Mutating a nanobody against a Bacillota thioredoxin family protein

The target was a thioredoxin family protein from Bacillota, or possibly one domain of it. The site on it comprised an exposed strand, the loops nearby and parts of the flanking helices.

Target sequence: MKPVLRFFMLPTCPHCKNALRYMDELRAESPQYADVSITTINETLQPDIAKQYSYYLVPAFFLDDNKLHEGVPSKDLIRGVFDQYLAAEGKH

Starting nanobody (VHH) sequence: QVQLVESGGGLVRPGGSLRLSCAASGSTSRISIMGWYRQAPGKQRELVARIFILGSADYADSVKGRFTISRDNAKNAVYLQMNSLKPEDTAVYYCNAEQSGRERYDYWGQGTQVTVSS

Computed backbone of the complex, before any changes:
């Protein structure tokens, strides 16, 4: 089964905007990151999905059911998230 | 159920160092966050440091630059290196683990005393 990387966010959250910028930077820097597929969940528009996961802070990242992070991101964190997804996908 | 066992507390002079250790046992899958909280007499318990499974960490402002949190995911263990200790660091230090996914469970150790005194 292909893993699902979920990104829980609010568009108005400055930390979520930073996470999106780091994703763009990483994809521009490294061709392998262009293949990282992210299911983005806007918790205001999709509250029924968001309530199924346990987190207190956005941005939050889940690889399937495993919480990888919540709260203030860094570019190195986002790189780690991308690397986890690619490692899990490569096993399929 | 997850059980947490802390060690490494003790008495130290100001400016000294201690290393706290905490190991998780039991049903340890999906431990997303491990960390340390502390509680001084008459004070509320406060976050000292926490570390996510990918290695990112949050620190209380009062300990930044002096304390370093690390974790060994293979051993389900978390460590707190405490340098340049001050009397205000005196507290009971509690290990905490969050096991999460669709449901969230928090676990706490029984605490280890750290005393910084002349």
């Amino acid at each position: 089964m292909k893993p699902v990387l979920r990104f829980f966010m609010l568009p108005t959250c400055p930390h979520c905007k930073n996470a999106l910028r780091y994703m763009d930077e990483l994809r521009a820097e490294s061709p392998q990151y262009a293949d990282v597929s992210i299911t983005t969940i806007n918790e205001t528009l999709q509250p029924d999905i968001a309530k199924q996961y346990s987190y207190y802070l956005v941005p939050a990242f889940f690889l399937d059911d495993n919480k990888l992070h919540e709260g203030v991101p860094s570019k190195d964190l986002i790189r780690g998230v991308f690397d986890q997804y690619l490692a899990a996908e490569g096993k399929h | 159920q997850v059980q947490l066992v802390e060690s490494g507390g003790g008495l130290v002079r100001p400016g000294g160092s201690l290393r706290l250790s905490c190991a998780a046992s039991g049903s340890t899958s999906r431990i997303s966050i491990m960390g340390w909280y502390r509680q001084a007499p008459g004070k509320q318990r406060e976050l000292v440091a926490r570390i996510f499974i990918l290695g990112s960490a949050d620190y209380a402002d009062s300990v930044k630059g002096r304390f370093t949190i690390s974790r060994d995911n293979a051993k389900n263990a978390v460590y707190l290196q405490m340098n340049s200790l001050k009397p205000e660091d005196t507290a009971v230090y509690y290990c905490n683990a969050e096991q999460s996914g669709r449901e969230r469970y928090d676990y706490w150790g029984q605490g280890t005393q750290v005393t910084v005194s002349s």

Nothing was measured: the complexes were predicted, and each effect on binding was judged by computation from those models. Residues are numbered sequentially along each chain rather than by an antibody scheme.

In the starting model, the binder's CDR1 residues R30 and S32 lay against target N66 and K67. In CDR2, F52 rested on target H69 and E70, I53 and L54 met target L68, and S56 hydrogen-bonded to target H69. In CDR3, E98 formed a salt bridge with target K67, while G101, R102 and R104 reached the region around target S54. Each variant was made by mutating the best binder so far, called the reference.

Variant 1. Consider E103->K and R104->S in CDR3. E103 had no stable partner on the target, while R104 lay against target Y56 and hydrogen-bonded to it. Relative to the starting design, predicted affinity was raised. K103 also lacked a stable partner, and S104 now hydrogen-bonded to target S54. A short polar side chain may have suited this target loop better than arginine, although the charge reversal at 103 could also have helped. Both mutations were carried forward.

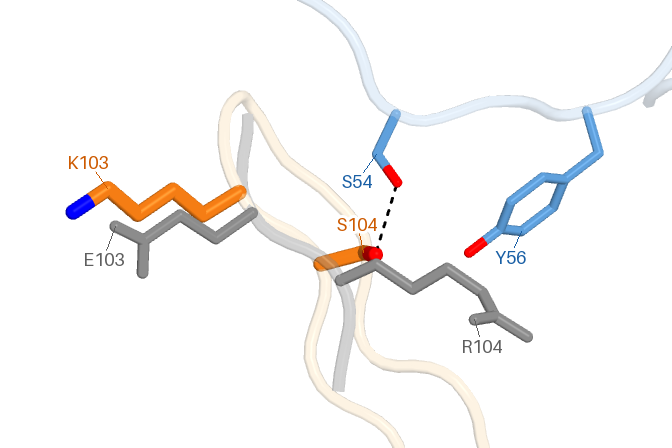
R104->S and E103->K near target S54 and Y56, with old side chains in gray, new ones in orange and target residues in blue. Only one of the repeated predictions is pictured each time, with dashes for its possible hydrogen bonds; the text follows the consensus of the predictions, so the two can differ.

Variant 2. R30->N changed a CDR1 residue that rested on target D65 in the reference. S100->Q lengthened a CDR3 serine that hydrogen-bonded to the backbone of target D65 and K67. What the pair produced was weaker predicted binding, and it was dropped. The binder could not be placed reliably, so its new contacts were unknown. Glutamine may have been too long to reproduce serine's close bonds to the backbone.

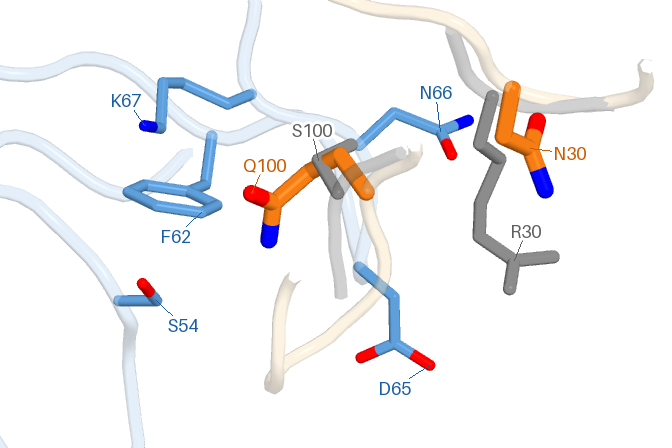
S100->Q and R30->N, with target D65, N66 and K67.

Variant 3. I53->V and L54->F altered neighbors in CDR2. I53 touched target L68, and L54 sat among target L68, L77, G80, V81 and Q84, a largely nonpolar patch between strand and helix. Predicted binding after these mutations deteriorated sharply, and the reference stood. No dependable arrangement of the complex emerged. Both replacements were hydrophobic, which suggested that side-chain size and shape mattered here too.

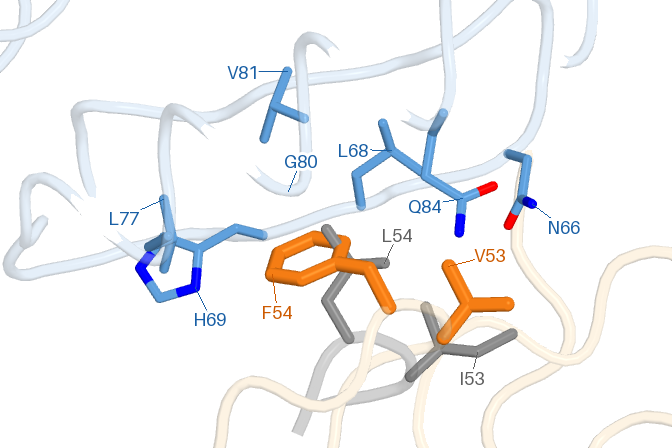
L54->F and I53->V beside target L68, L77, G80, V81 and Q84.

Variant 4. Take G101->F with R102->G in CDR3. G101 shared a backbone hydrogen bond with target D65, while R102 formed a salt bridge with that aspartate and hydrogen-bonded to target Q52 and Y53. Relative to the reference, modelled affinity was greatly raised, and both mutations were kept. F101 only grazed target D65, but the G102 backbone bonded to the backbones of both target S54 and D65. Binder K103 gained a hydrogen bond to the backbone of target K51 and contact with target Q52, and the S104 backbone bonded to target S54. Glycine's small size and flexibility may have let the loop settle closer, outweighing the lost salt bridge, though neither mutation was tested alone.

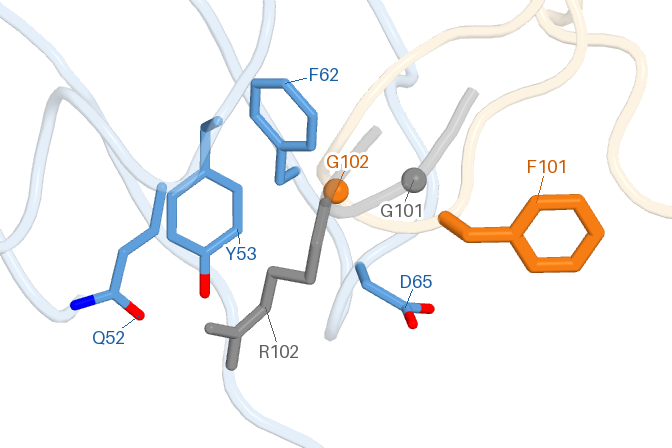
R102->G and G101->F, with target Q52, Y53, F62 and D65.

Variant 5. R50->K and D58->Q lay in CDR2, where R50 brushed target L57 and E70 and D58 had no lasting contact. What they produced was weaker computed binding, so neither was retained. K50 lost steady touch with the target, and Q58 only skimmed target E70. The shorter lysine may have reached that glutamate less well, but such faint contacts explained little.

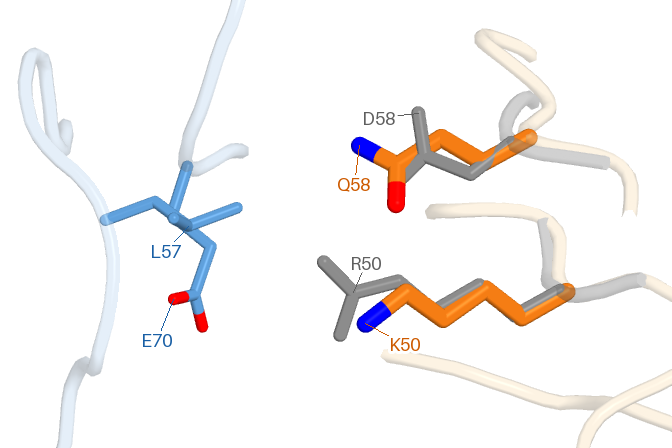
R50->K and D58->Q near target L57 and E70.

Variant 6. S100->D and K103->L replaced CDR3 residues that hydrogen-bonded to the target's backbone, S100 at target D65 and K67, and K103 at target K51. Binding after these mutations was predicted to deteriorate greatly, and they were discarded. The model found no trustworthy placement. Neither new side chain normally donates a hydrogen bond, so both anchors may have been lost, and aspartate may also have been repelled by target D65.

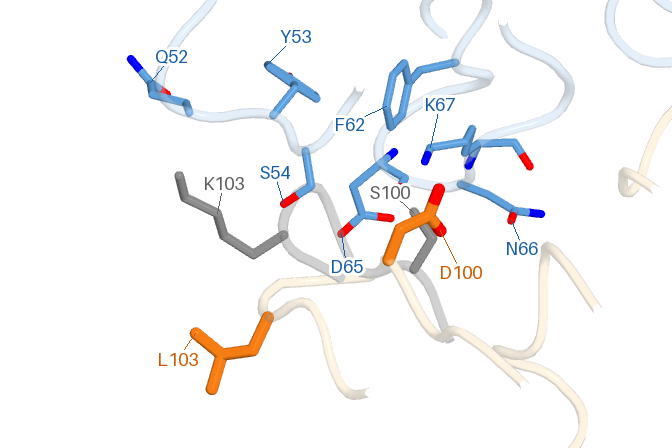
S100->D and K103->L laid onto the reference pose, with target Q52, D65, N66 and K67.

Variant 7. Consider F101->W and G102->A, which enlarged adjacent CDR3 residues. F101 made marginal contact with target D65, and G102 paired with the backbone of target S54 and D65. Expected affinity fell far below that of the reference, which stayed in place. The new contacts were uncertain. An added methyl group at 102 may have disfavored the loop's shape, or the larger ring at 101 may have fitted poorly.

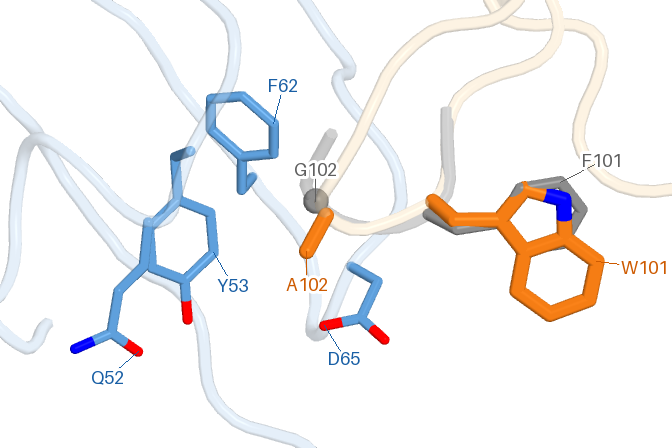
G102->A and F101->W beside target Q52, Y53, F62 and D65.

Variant 8. S32->Y in CDR1 and S56->R in CDR2 replaced two serines, the first lying against target K67 and the second hydrogen-bonded to target H69. The result was much weaker predicted binding, and both were set aside. No clear binding geometry emerged. Either large side chain could have crowded a place where serine let the binder approach the target strand closely.

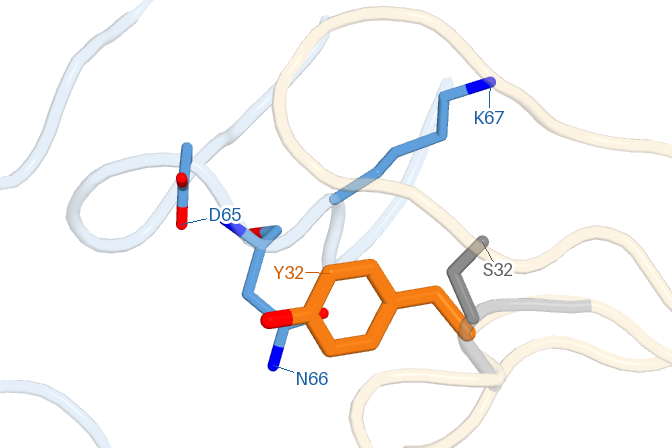
S32->Y superimposed on the reference pose, near target D65, N66 and K67.

Variant 9. S32->K and E98->H changed two partners of target K67. S32 rested against it, and E98 formed a salt bridge with it while lying near the like-charged target E70. Modelled binding deteriorated steeply, and the reference was retained. The complex was too uncertain to inspect. Removing the lysine's acidic partner while adding a positive charge beside it probably cost more than any relief of repulsion from target E70.

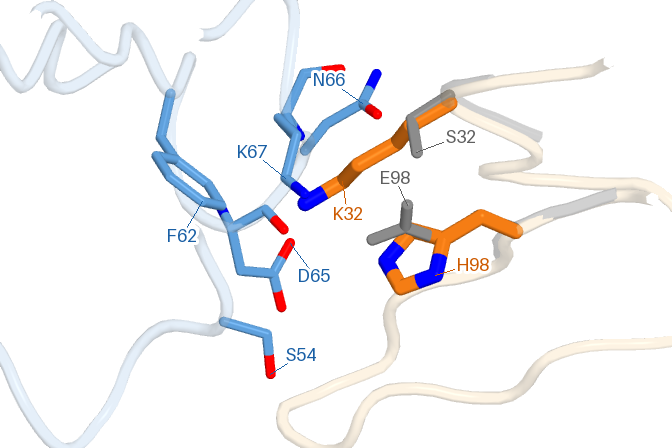
S32->K and E98->H laid onto the reference pose, with target D65, N66 and K67.

Variant 10. Take F52->L with L54->Y in CDR2. F52 covered target H69 and E70, and L54 occupied the patch around target L68 and V81. Relative to the reference, predicted affinity was greatly lowered, and the pair was dropped. The binder had no convincing position. Leucine at 52 gave up a broad, flat contact surface, while tyrosine at 54, like phenylalanine before it, may have been too bulky.

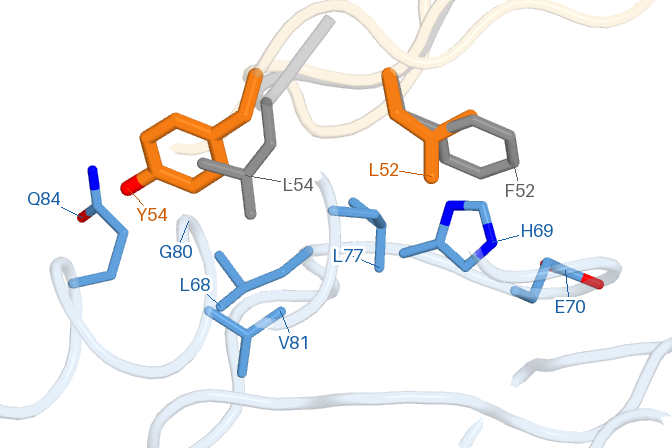
L54->Y and F52->L on the reference pose, among target L68, H69, E70, L77 and V81.

Variant 11. S32->N changed the serine beside target K67, and G102->R restored arginine where glycine bonded to the backbone of target S54 and D65. What this produced was much weaker modelled binding, and it was not kept. N32 hydrogen-bonded to target N66 and the backbone of target K67. R102 retained the backbone bonds, hydrogen-bonded to target Q52 and Y53, and formed a salt bridge with target D65. However, it also approached the positive target R6, and binder S100 lost its hold on target K67. Those costs may have outweighed the gains, a reminder that added contacts need not improve a design.

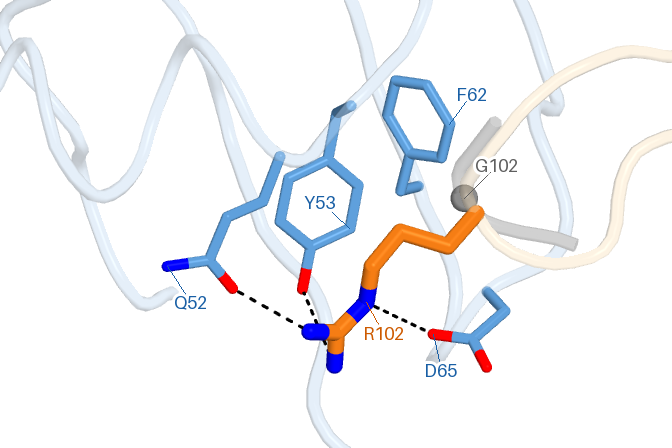
G102->R with target Q52, Y53, F62 and D65.

Variant 12. G102->R and K103->E returned both positions to their starting residues. G102 paired with the backbone of target S54 and D65, and K103 reached target K51 and Q52. Predicted binding after this reversal deteriorated greatly, leaving the reference unchanged. No reliable contacts could be read. Arginine again may have suited the loop less well than glycine, and glutamate was unlikely to replace lysine as a hydrogen-bond donor.

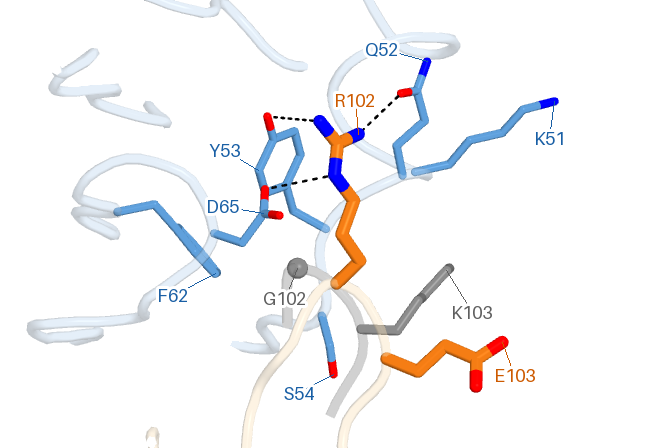
G102->R and K103->E near target K51, Q52, S54 and D65.

Variant 13. Consider L54->E and G102->D. L54 lay on the patch around target L68, L77 and V81, and G102 bonded to target S54 and D65. Computed affinity was far lower than for the reference, and both mutations were discarded. The binder's placement was unresolved. Burying a carboxylate among nonpolar residues is costly, as is placing one beside an acid such as target D65, so either could have been responsible.

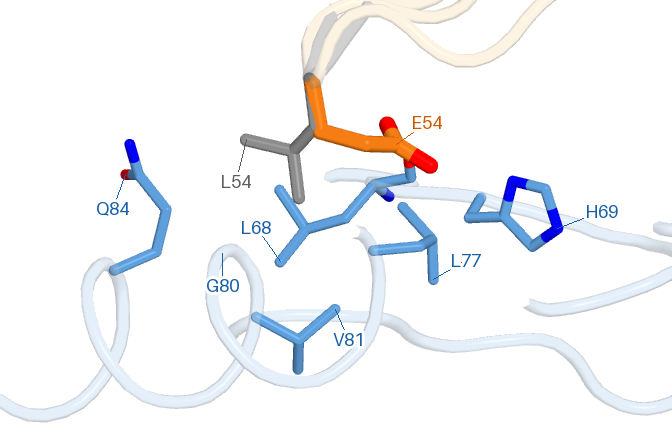
L54->E laid onto the reference pose, with target L68, L77, G80, V81 and Q84.

Variant 14. S100->L and G102->D altered two CDR3 residues that both hydrogen-bonded to the backbone of target D65. What they produced was far weaker predicted binding, and the reference stood. The model did not settle on a credible complex. Leucine lacks serine's hydroxyl, and aspartate may have both restricted the loop and repelled target D65.

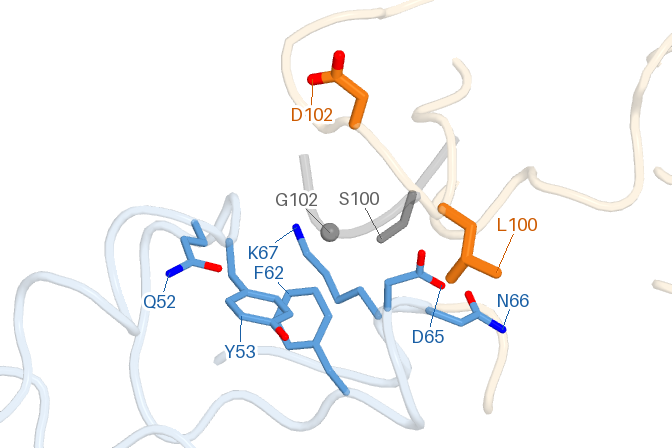
S100->L and G102->D superimposed on the reference pose, near target Y53, D65, N66 and K67.

Variant 15. I33->A trimmed a CDR1 residue that lightly touched target K67 and E70, and D58->Q revisited a CDR2 residue with no stable contact. Predicted binding after these mutations improved, and both were carried forward. A33 made no lasting contact, but Q58 hydrogen-bonded to the backbone of target E70. Binder R50 gained a salt bridge with target E70, and F52 gained contact with target K67. Alanine may have made room for its neighbors, while removing the acid at 58 may have freed R50 to face the target. D58->Q had fared worse alongside R50->K, so it could not be credited alone.

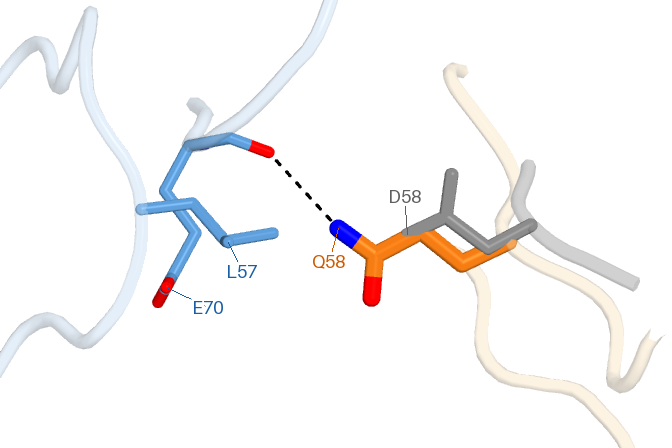
D58->Q beside target L57 and E70.

Variant 16. Take G102->Y with S104->H. Both original CDR3 residues used their backbones to bond to target S54, and G102 also bonded to target D65. Relative to the new reference, expected affinity was greatly lowered, and neither mutation was kept. The predicted arrangement was unreliable. Two ring-bearing side chains may have prevented the close approach that backbone pairing requires.

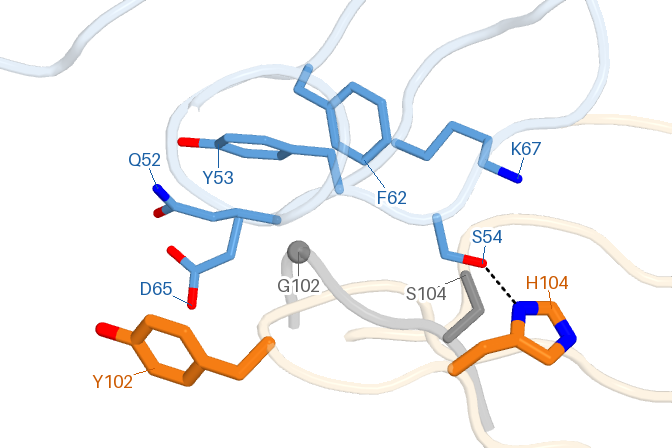
G102->Y and S104->H, with target Q52, Y53, S54 and D65.

Variant 17. S32->M and G102->L put larger nonpolar residues where serine touched target K67 and glycine bonded to target S54 and D65. The result was much weaker computed binding, and the pair was dropped. Its contacts could not be established. Added hydrophobic bulk probably offered little against these polar parts of the site and may have crowded them.

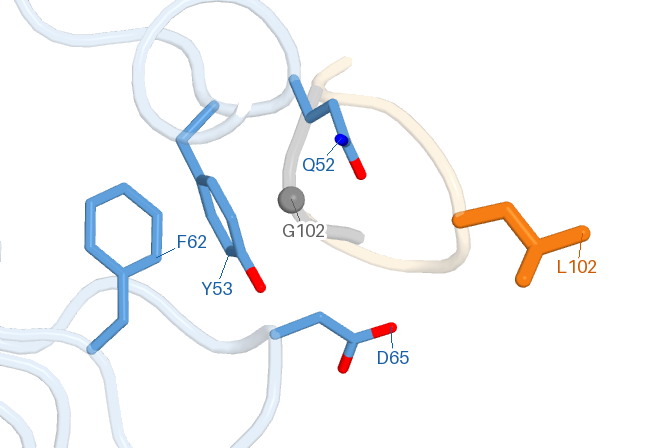
G102->L laid onto the reference pose, near target Q52, Y53, F62 and D65.

Variant 18. L54->T was paired with G102->L, changing both the leucine on the target's L68 patch and the glycine bonded to target S54 and D65. Modelled binding deteriorated severely, and the reference remained. There was no dependable structure to examine. Threonine, being shorter and more polar, may have covered the patch poorly, but G102->L, shared with the previous variant, could have accounted for the decline.

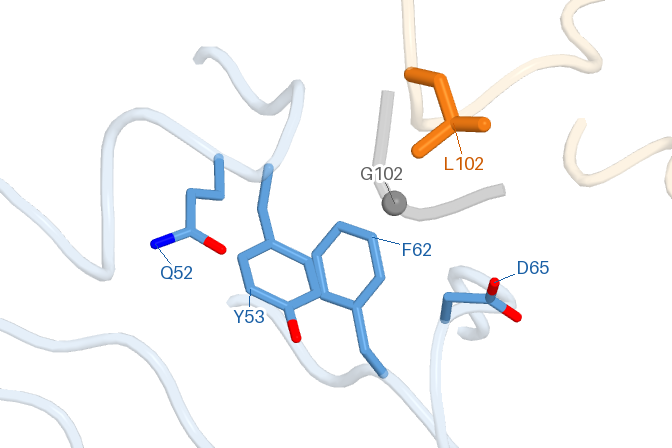
G102->L from this variant on the reference pose, with target Q52, Y53, F62 and D65.

Variant 19. Consider L54->R and S100->N. L54 nestled against target L68, L77 and V81, while S100 hydrogen-bonded to the backbone of target D65 and K67. Relative to the reference, predicted affinity was greatly lowered, and both were rejected. The binder could not be positioned with any certainty. Arginine probably brought too much length and charge to the nonpolar patch, and asparagine may not have matched serine's bonding geometry.

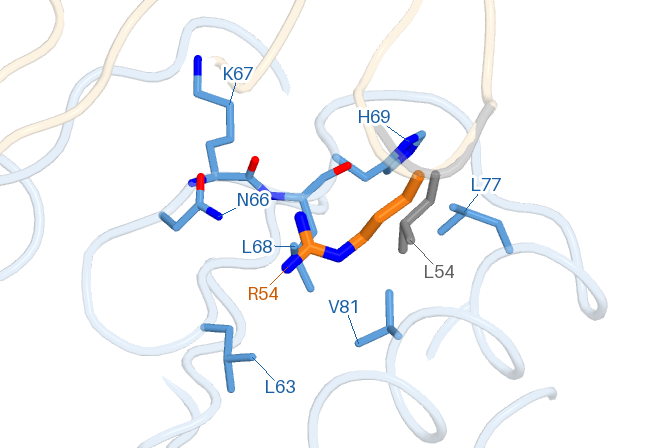
L54->R superimposed on the reference pose, among target L63, L68, L77 and V81.

The best design overall was variant 15, which carried I33->A, D58->Q, G101->F, R102->G, E103->K and R104->S. Its interface was modelled with confidence, and it was predicted to bind far better than the starting nanobody.

Final sequence: QVQLVESGGGLVRPGGSLRLSCAASGSTSRISAMGWYRQAPGKQRELVARIFILGSAQYADSVKGRFTISRDNAKNAVYLQMNSLKPEDTAVYYCNAEQSFGKSYDYWGQGTQVTVSS

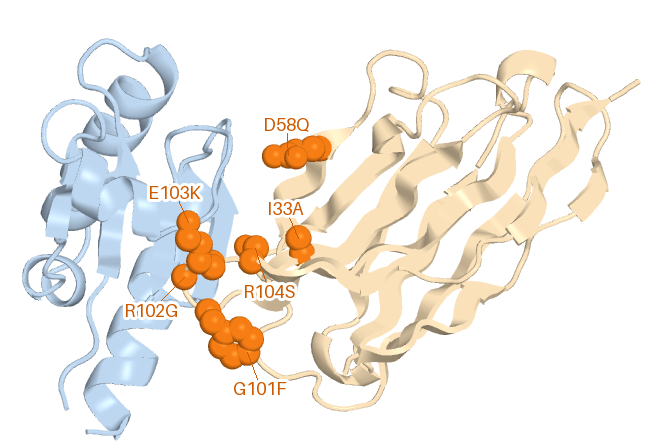
The whole final complex, with the target in pale blue, the binder in pale orange and the side chains that differ from the start as orange spheres.

The predictions favored a binder whose CDR3 lay closely along the target's backbone. That meant serine at 100 bonding to target D65 and K67, glycine at 102 pairing with target S54 and D65, lysine at 103 reaching target K51, and serine at 104 beside target S54. In CDR2 they favored leucine at 54 on the patch formed by target L68, L77 and V81, supported by hydrophobic I53, aromatic F52 and the small polar S56. The target's charges were best met by opposite ones: binder R30 with target D65, binder E98 with target K67, and binder R50 with target E70, the last appearing alongside a small residue at 33 and neutral glutamine at 58.

The predictions disfavored replacing binder G102, enlarging S32 or S100, putting aromatic, polar or charged residues at 54, and adding like charges near target D65 or K67. Because mutations always came in pairs, these preferences were best supported where different pairings agreed, at binder positions 32, 54, 100 and 102. There the models favored small residues against the target's polar strand and loops, and a leucine on its nonpolar patch.